Engineer: The target is spermine N(1)-acetyltransferase 1 from Sauria: MSSNSLNRFRVRPAEPRDCTEILRLIKELAAFENMPNAVKVTETDLLRDGFGSRPFFQCLIAEANKDDAMQETDIVGFAMYYYTYDPWIGKLLYLEDFYVMDEYRGWGIGTELLKRLSQQSKPTAAACISLLLFGTSHL

The starting nanobody, numbered sequentially along its chain, is: EVQLVESGGGVVQPGGSLRLSCVASRITEPLSFVAWYRQTPGNQRDWLATIILDSITNYADSVKGRFTVSRDNAKNTVYLQMNSLRPEDTALYYCRDYVHLYWGQGTLVTVSS

Predicted starting complex, target first:
């Protein structure tokens, strides 16, 4: 069975309407890292920089269904990434931020986000998922 | 509550090898996004290597060619194989699980001549 075989969650590209929830998750990640005041980006920045005519990043989000078959979903995880260009290899995918809410860990959401990113990188460029060095670069 | 446990540290001569292990307790999900770090007293943790899924790996320049990160899916264990060790590799070595955002407690590696 795949990690999402029970329809408990799905992964999709982020849309402009997701920016509020993406910012919430970015702040949760920073808090987990004991850096609650490190986040300088605003929702307006995310809209401009991720969903304008020349985006600086792309994002996948994870949606989880509640057990009582509610028609609403919760946004519970994300992966923020961007492409760079290597003159020898071509397009490379760099993973910048990656987070799944604590209460939804163990559902396979993190693994599905990574599998989607891996699949995206193969058809267009060699995969190069760089480590985000969050927590060590602030020194 | 998930805990990561590093093991395999010890004392070794320069030029020697060690294999570190990173194991998570009570996880039903694979360790699909793990990184290794090291730290010396008074310094920040330095990133060394990352493994994503089965085989997507990246290495810091300081260890490339000497260290190899790998994964055993059956044991849900991530390894750091360290070869050609130098006194400068003496440090406390940590694994980090980026899916669950946990650090291990560290395993000490001492390379002494």
């Amino acid at each position: 069975m795949s990690s999402n075989s029970l329809n408990r969650f799905r992964v999709r590209p982020a849309e402009p309407r997701d920016c509020t929830e993406i910012l919430r998750l970015i702040k949760e990640l920073a808090a987990f890292e004991n850096m609650p005041n490190a986040v300088k980006v605003t929702e307006t920045d995310l809209l401009r920089d991720g969903f304008g005519s020349r985006p600086f990043f792309q994002c996948l989000i994870a949606e989880a269904n509640k057990d009582d078959a509610m028609q609403e979903t919760d946004i519970v995880g994300f992966a923020m990434y961007y492409y760079t260009y290597d003159p020898w290899i071509g397009k490379l995918l760099y993973l910048e931020d990656f987070y799944v809410m604590d209460e939804y860990r163990g559902w396979g959401i993190g693994t599905e986000l990574l599998k989607r990113l891996s699949q995206q990188s193969k058809p267009t460029a060699a995969a190069c998922i760089s480590l985000l060095l969050f927590g060590t670069s602030h020194l | 509550e998930v805990q990561l446990v590093e093991s395999g540290g010890g004392v070794v001569q320069p030029g020697g090898s060690l294999r570190l292990s990173c194991v998570a307790s009570r996880i039903t999900e694979p360790l699909s996004f793990v990184a290794w770090y090291r730290q010396t007293p008074g310094n920040q943790r330095d990133w060394l290597a990352t493994i994503i899924l089965d085989s997507i790996t990246n290495y810091a320049d300081s260890v490339k060619g000497r260290f190899t990160v790998s994964r055993d899916n059956a044991k849900n264990t991530v390894y750091l194989q360290m070869n050609s060790l130098r006194p400068e590799d003496t440090a406390l070595y940590y694994c980090r699980d980026y899916v669950h955002l946990y650090w291990g407690q560290g395993t000490l590696v001492t390379v002494s001549s």

Analyst: All structures and binding effects here are model predictions, not experimental findings.

Engineer: What does T28->L + F33->L + I52->L + Y98->I do?

Analyst: It gives a large predicted loss, and the model cannot place the binder reliably. In the starting design, CDR1's F33 rests against target L95, F98, L114 and L131, while CDR3's Y98 also meets target L131. Removing both rings may underfill this hydrophobic patch, though the other mutations could contribute.

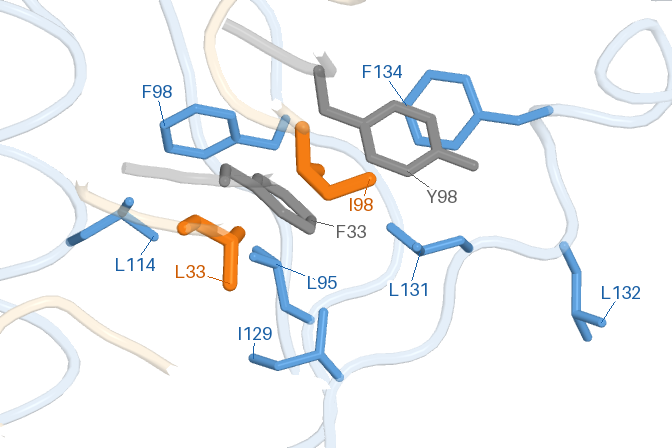
Binder F33->L and Y98->I near target L95, F98, L114 and L131, with old side chains gray, new ones orange and target residues blue. Only one of the repeated predictions is pictured each time, with dashes for its possible hydrogen bonds; only those that persist from model to model count as bonds in the text.

Engineer: And I56->L + Y98->G + L101->M?

Analyst: The ranking is essentially unchanged, so the starting sequence remains the working design. L56 gives up target I129 and G98 gives up target L131. M101 keeps target L29 and F32 but loses Y99 and R105. New contacts, including a hydrogen bond from binder Y102 to target D102, may compensate.

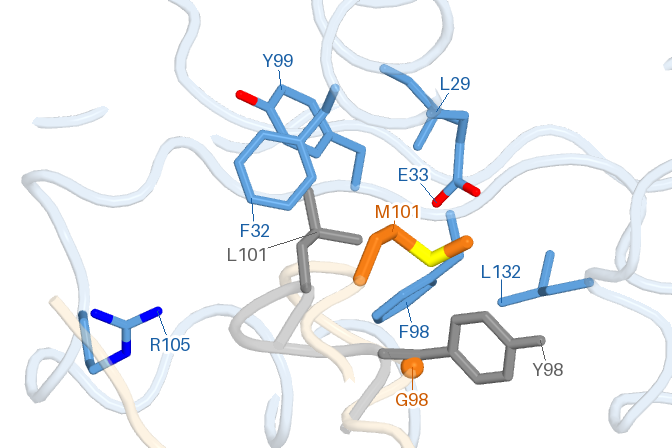
Binder L101->M and Y98->G near target L29, F32 and F98.

Engineer: What about Y98->F + H100->Y, both in CDR3?

Analyst: This variant ranks higher and becomes the working design. The ring at binder 98 trades target L131 for F134. Y100 keeps histidine's contacts with target R105, then also lies against target G106 and hydrogen-bonds to its backbone. The longer, hydroxyl-tipped side chain plausibly suits this loop, but either mutation could be responsible.

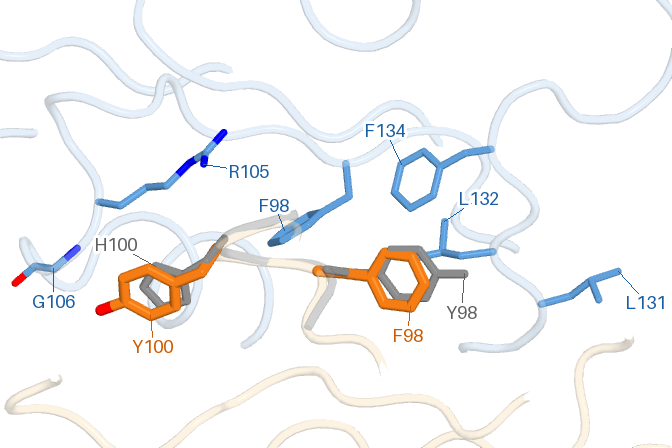
Binder H100->Y and Y98->F near target R105, G106 and F134.

Engineer: How does I56->T + T57->I in CDR2 fare?

Analyst: It is expected to be a much weaker binder. T56 replaces nonpolar contact with target A126 and I129 by a hydrogen bond to the A126 backbone, and I57 finds no lasting partner. Binder Y100 also loses target G106, and binder L101 loses target R105, so the cost may extend into CDR3.

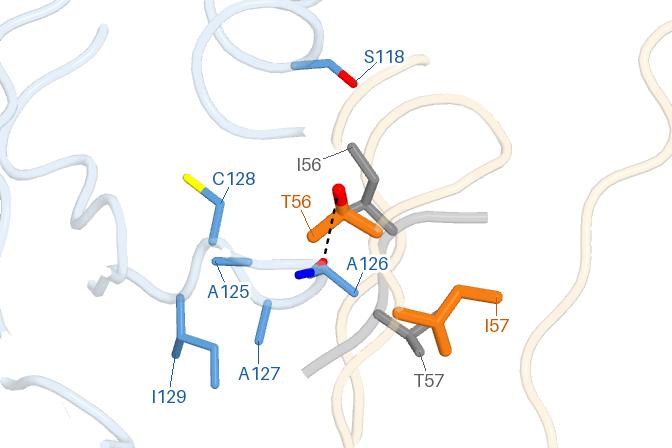
Binder I56->T and T57->I near target A126 and I129.

Engineer: What happens with F33->I + N58->Y + R96->E + Y100->E?

Analyst: The calculation strongly disfavors it and yields no dependable complex. Binder R96 forms a salt bridge with target E33 in the working design, so glutamate there could turn attraction into repulsion. But two interface rings also go, as does the N58 side chain, at a position hydrogen-bonded to the target I129 backbone.

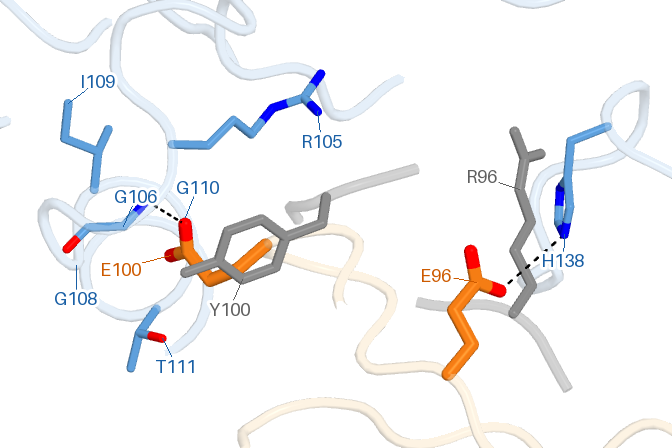
Binder Y100->E and R96->E, with target R105, G106 and H138.

Engineer: Next is E29->D + S32->P + F33->Y + V99->T.

Analyst: That brings a predicted gain, and all four carry forward. In CDR1, the shorter D29 hydrogen-bonds to the target G108 backbone. P32 gives up serine's hydrogen bond to target T111 but nestles against the helix at G110, T111 and L114. Y33 keeps the hydrophobic patch and reaches target L133.

In CDR3, T99 forms a backbone-to-backbone hydrogen bond with target V100. Binder Y100 reaches that valine too, while binder R26 and I27 pick up target R105. The loops seem to settle together, so no single mutation earns the credit.

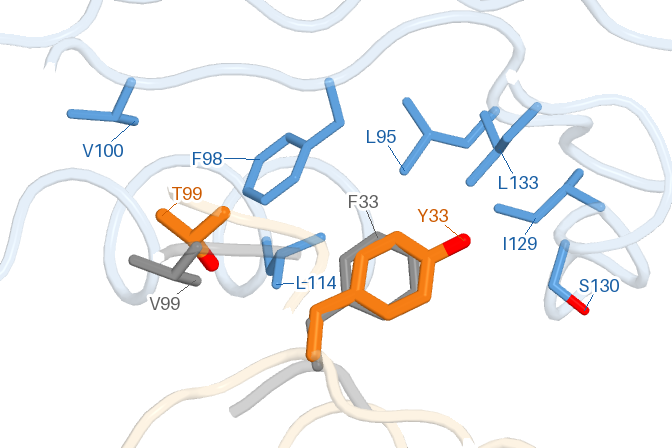
Binder F33->Y and V99->T near target L95, F98, V100 and L114.

Engineer: How about D29->E + F98->Y + T99->V + Y100->R?

Analyst: It ranks far lower, and the binder shifts on the target. E29 loses the bond to target G108, and V99 loses the one to target V100. R100 retains only target R105 from the stretch that tyrosine covers, perhaps an uneasy pairing of positive charges.

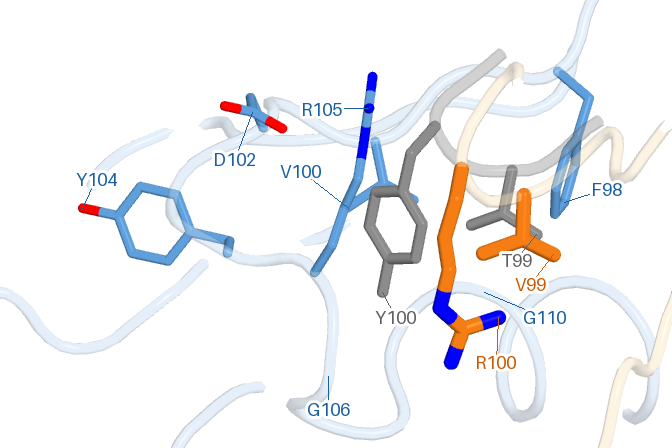
Binder Y100->R and T99->V near target V100, D102 and R105.

Engineer: And just T99->V + Y100->T?

Analyst: The predicted loss is large. V99 lacks the backbone bond to target V100, and the small T100 leaves target V100, M101 and D102. Both now hydrogen-bond to target R105, while binder R26 no longer does. Since the lost V100 bond uses backbone atoms, threonine at 99 may act through loop shape.

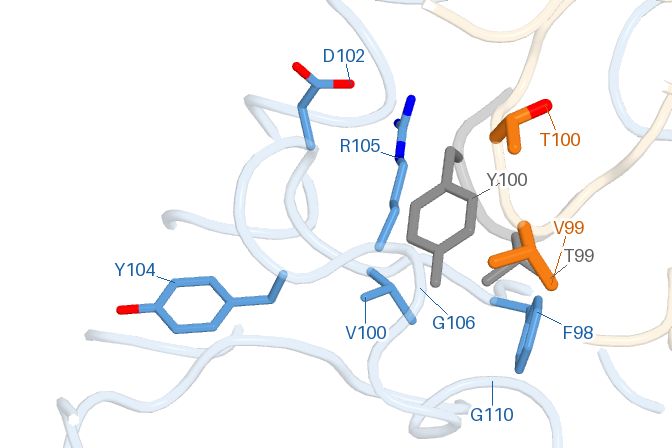
Binder Y100->T and T99->V near target F98, V100 and R105.

Engineer: What comes of L53->F + F98->G + Y102->W?

Analyst: A much weaker binder is expected, with no trustworthy placement. CDR2's L53 sits against target L114 and K115, where a ring might crowd the helix. Tryptophan could also disrupt binder Y102's hydrogen bond to target D102. Glycine at 98 was tolerated earlier, though among different mutations.

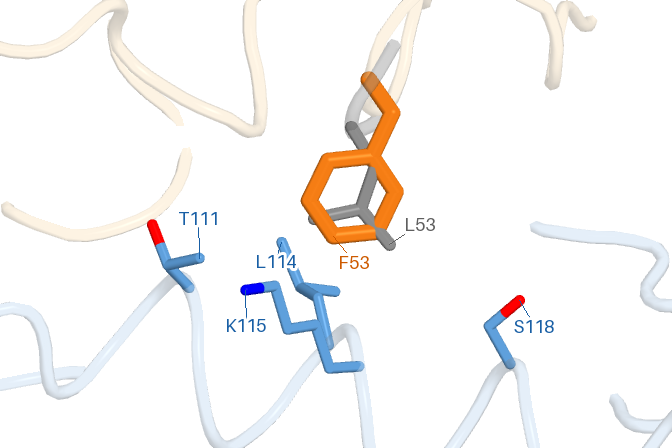
Binder L53->F near target T111, L114, K115 and S118.

Engineer: What about L53->P + Y100->L?

Analyst: It falls far lower in the ranking, and its binding mode is uncertain. Proline shortens the side chain facing target L114 and K115 and constrains the backbone. Leucine lacks the flat ring that spans the target loop at M101, D102 and R105. Either could explain the result.

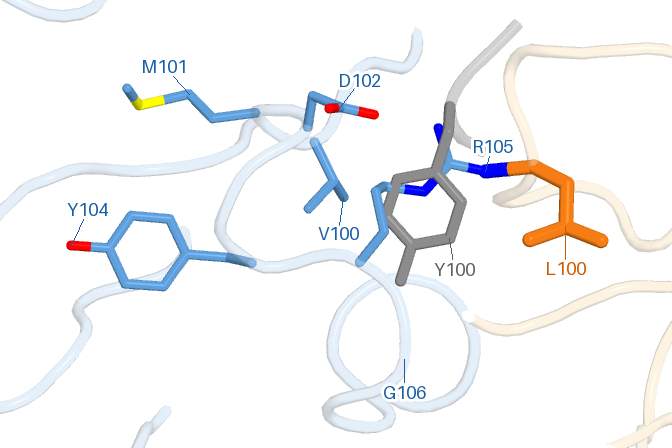
Binder Y100->L near target V100, M101, D102 and R105.

Engineer: And Y33->N + T50->G + L53->F + R96->A?

Analyst: This is heavily disfavored by the calculation, which finds no convincing arrangement. N33 offers a small polar group to the hydrophobic patch, A96 cannot form the salt bridge with target E33, and F53 adds bulk. Binder T50 has no persistent target contact to lose. The individual costs cannot be separated.

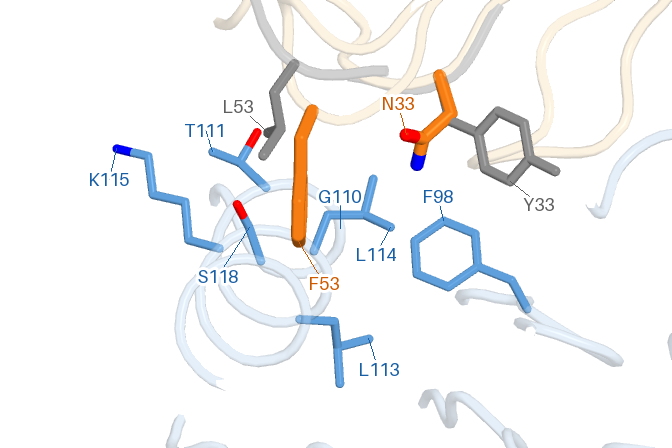
Binder L53->F and Y33->N, overlaid on the working design's pose, near target F98, L114 and K115.

Engineer: What does P32->F + Y33->F in CDR1 do?

Analyst: It produces a large predicted loss. Binder F32 touches only target T111, losing G110 and L114, and binder R26 and I27 leave target R105. Binder F33 keeps the patch apart from target L133. I suspect that losing compact, rigid proline unsettles CDR1, although the missing tyrosine hydroxyl may matter too.

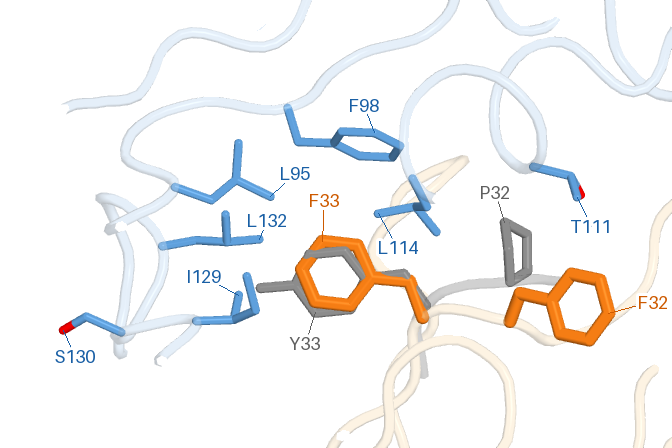
Binder Y33->F and P32->F near target L95, F98, T111 and L114.

Engineer: How does S55->H + T57->F + L101->I compare?

Analyst: It is expected to be a stronger binder and becomes the working design. In CDR2, H55 hydrogen-bonds to target S118, where serine has no steady partner. F57 makes no consistent target contact, and I101 meets the same target L29, F32 and Y99 as leucine. The longer reach of histidine is a plausible but untested explanation.

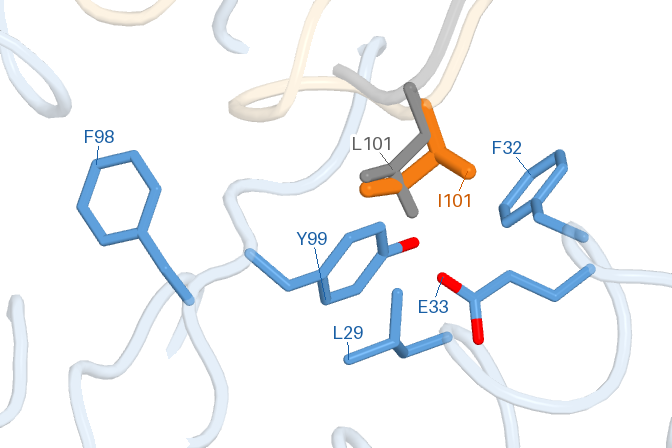
Binder L101->I near target L29, F32 and Y99.

Engineer: Then Y33->L + F98->Y + T99->V + I101->L?

Analyst: That ranks much lower. L33 loses target L95 and F98, V99 loses target F98 and V100, and L101 loses target L29. Binder R26 and I27 also release target R105. Binder Y98 gains target L131 and L133, apparently too little to offset the thinner contact elsewhere.

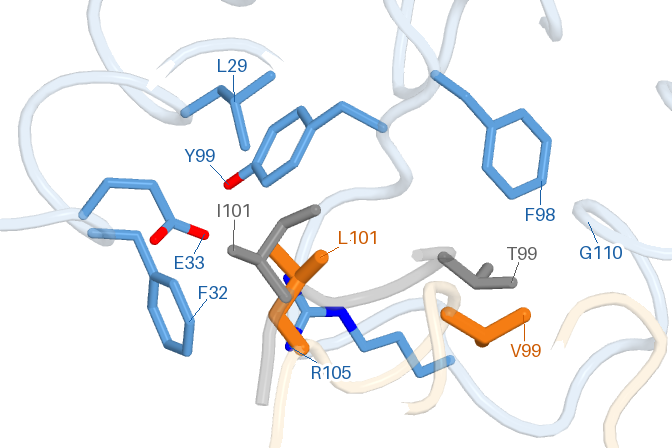
Binder I101->L and T99->V near target L29, F32, F98 and R105.

Engineer: And I56->N + Y100->F + Y102->F?

Analyst: The calculation disfavors it by a wide margin. F100 keeps tyrosine's contacts, and position 56 only grazes the target either way. F102 still touches target D102 but lacks the hydroxyl for a hydrogen bond. That may contribute, though the contacts hardly explain so large a drop.

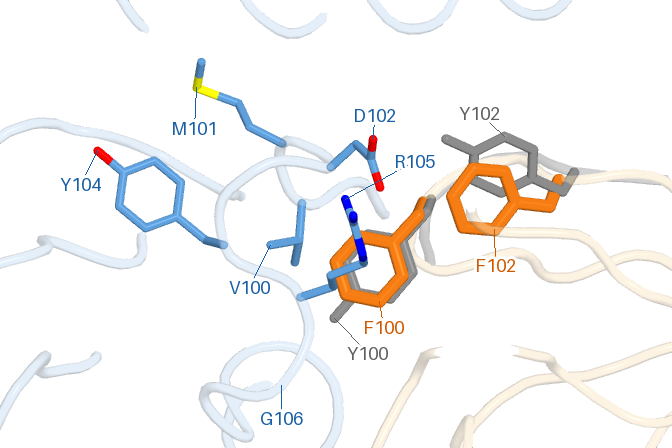
Binder Y100->F and Y102->F near target M101, D102 and R105.

Engineer: Which design ranks highest overall?

Analyst: The one carrying E29->D + S32->P + F33->Y + S55->H + T57->F + Y98->F + V99->T + H100->Y + L101->I. It ranks far above the start, with a confidently predicted interface: EVQLVESGGGVVQPGGSLRLSCVASRITDPLPYVAWYRQTPGNQRDWLATIILDHIFNYADSVKGRFTVSRDNAKNTVYLQMNSLRPEDTALYYCRDFTYIYWGQGTLVTVSS

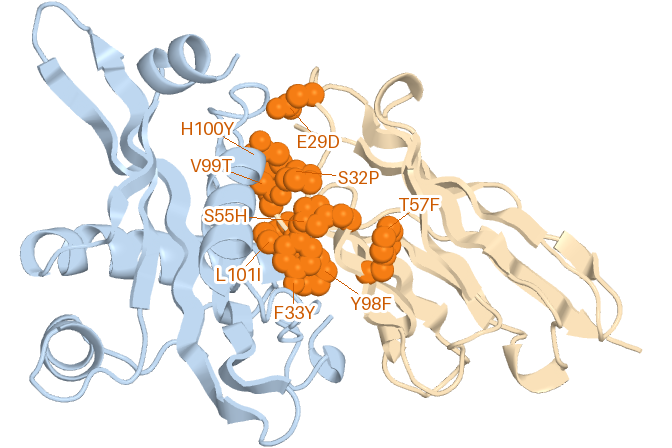
The final complex, target pale blue and binder pale orange, with side chains that differ from the start as orange spheres.

Engineer: What does this target want from a binder?

Analyst: The predictions favor an aromatic ring at binder 33 against target L95, F98 and L114, with compact P32 and aliphatic I52 and L53 along the helix bearing target L114. A second hydrophobic patch, target L29, F32 and Y99, takes an aliphatic side chain at binder 101, and tyrosine at 100 covers the target loop around R105.

The favored polar links join binder R26 to target R105, D29 to target G108, H55 to target S118, R96 to target E33, T99 to target V100, and Y102 to target D102.

The predictions argue against dropping the ring at binder 33, adding bulk at 32, replacing L53, R96 or either CDR3 tyrosine, and returning 99 to valine. Because every variant combines mutations, these preferences are inferred from groups of changes.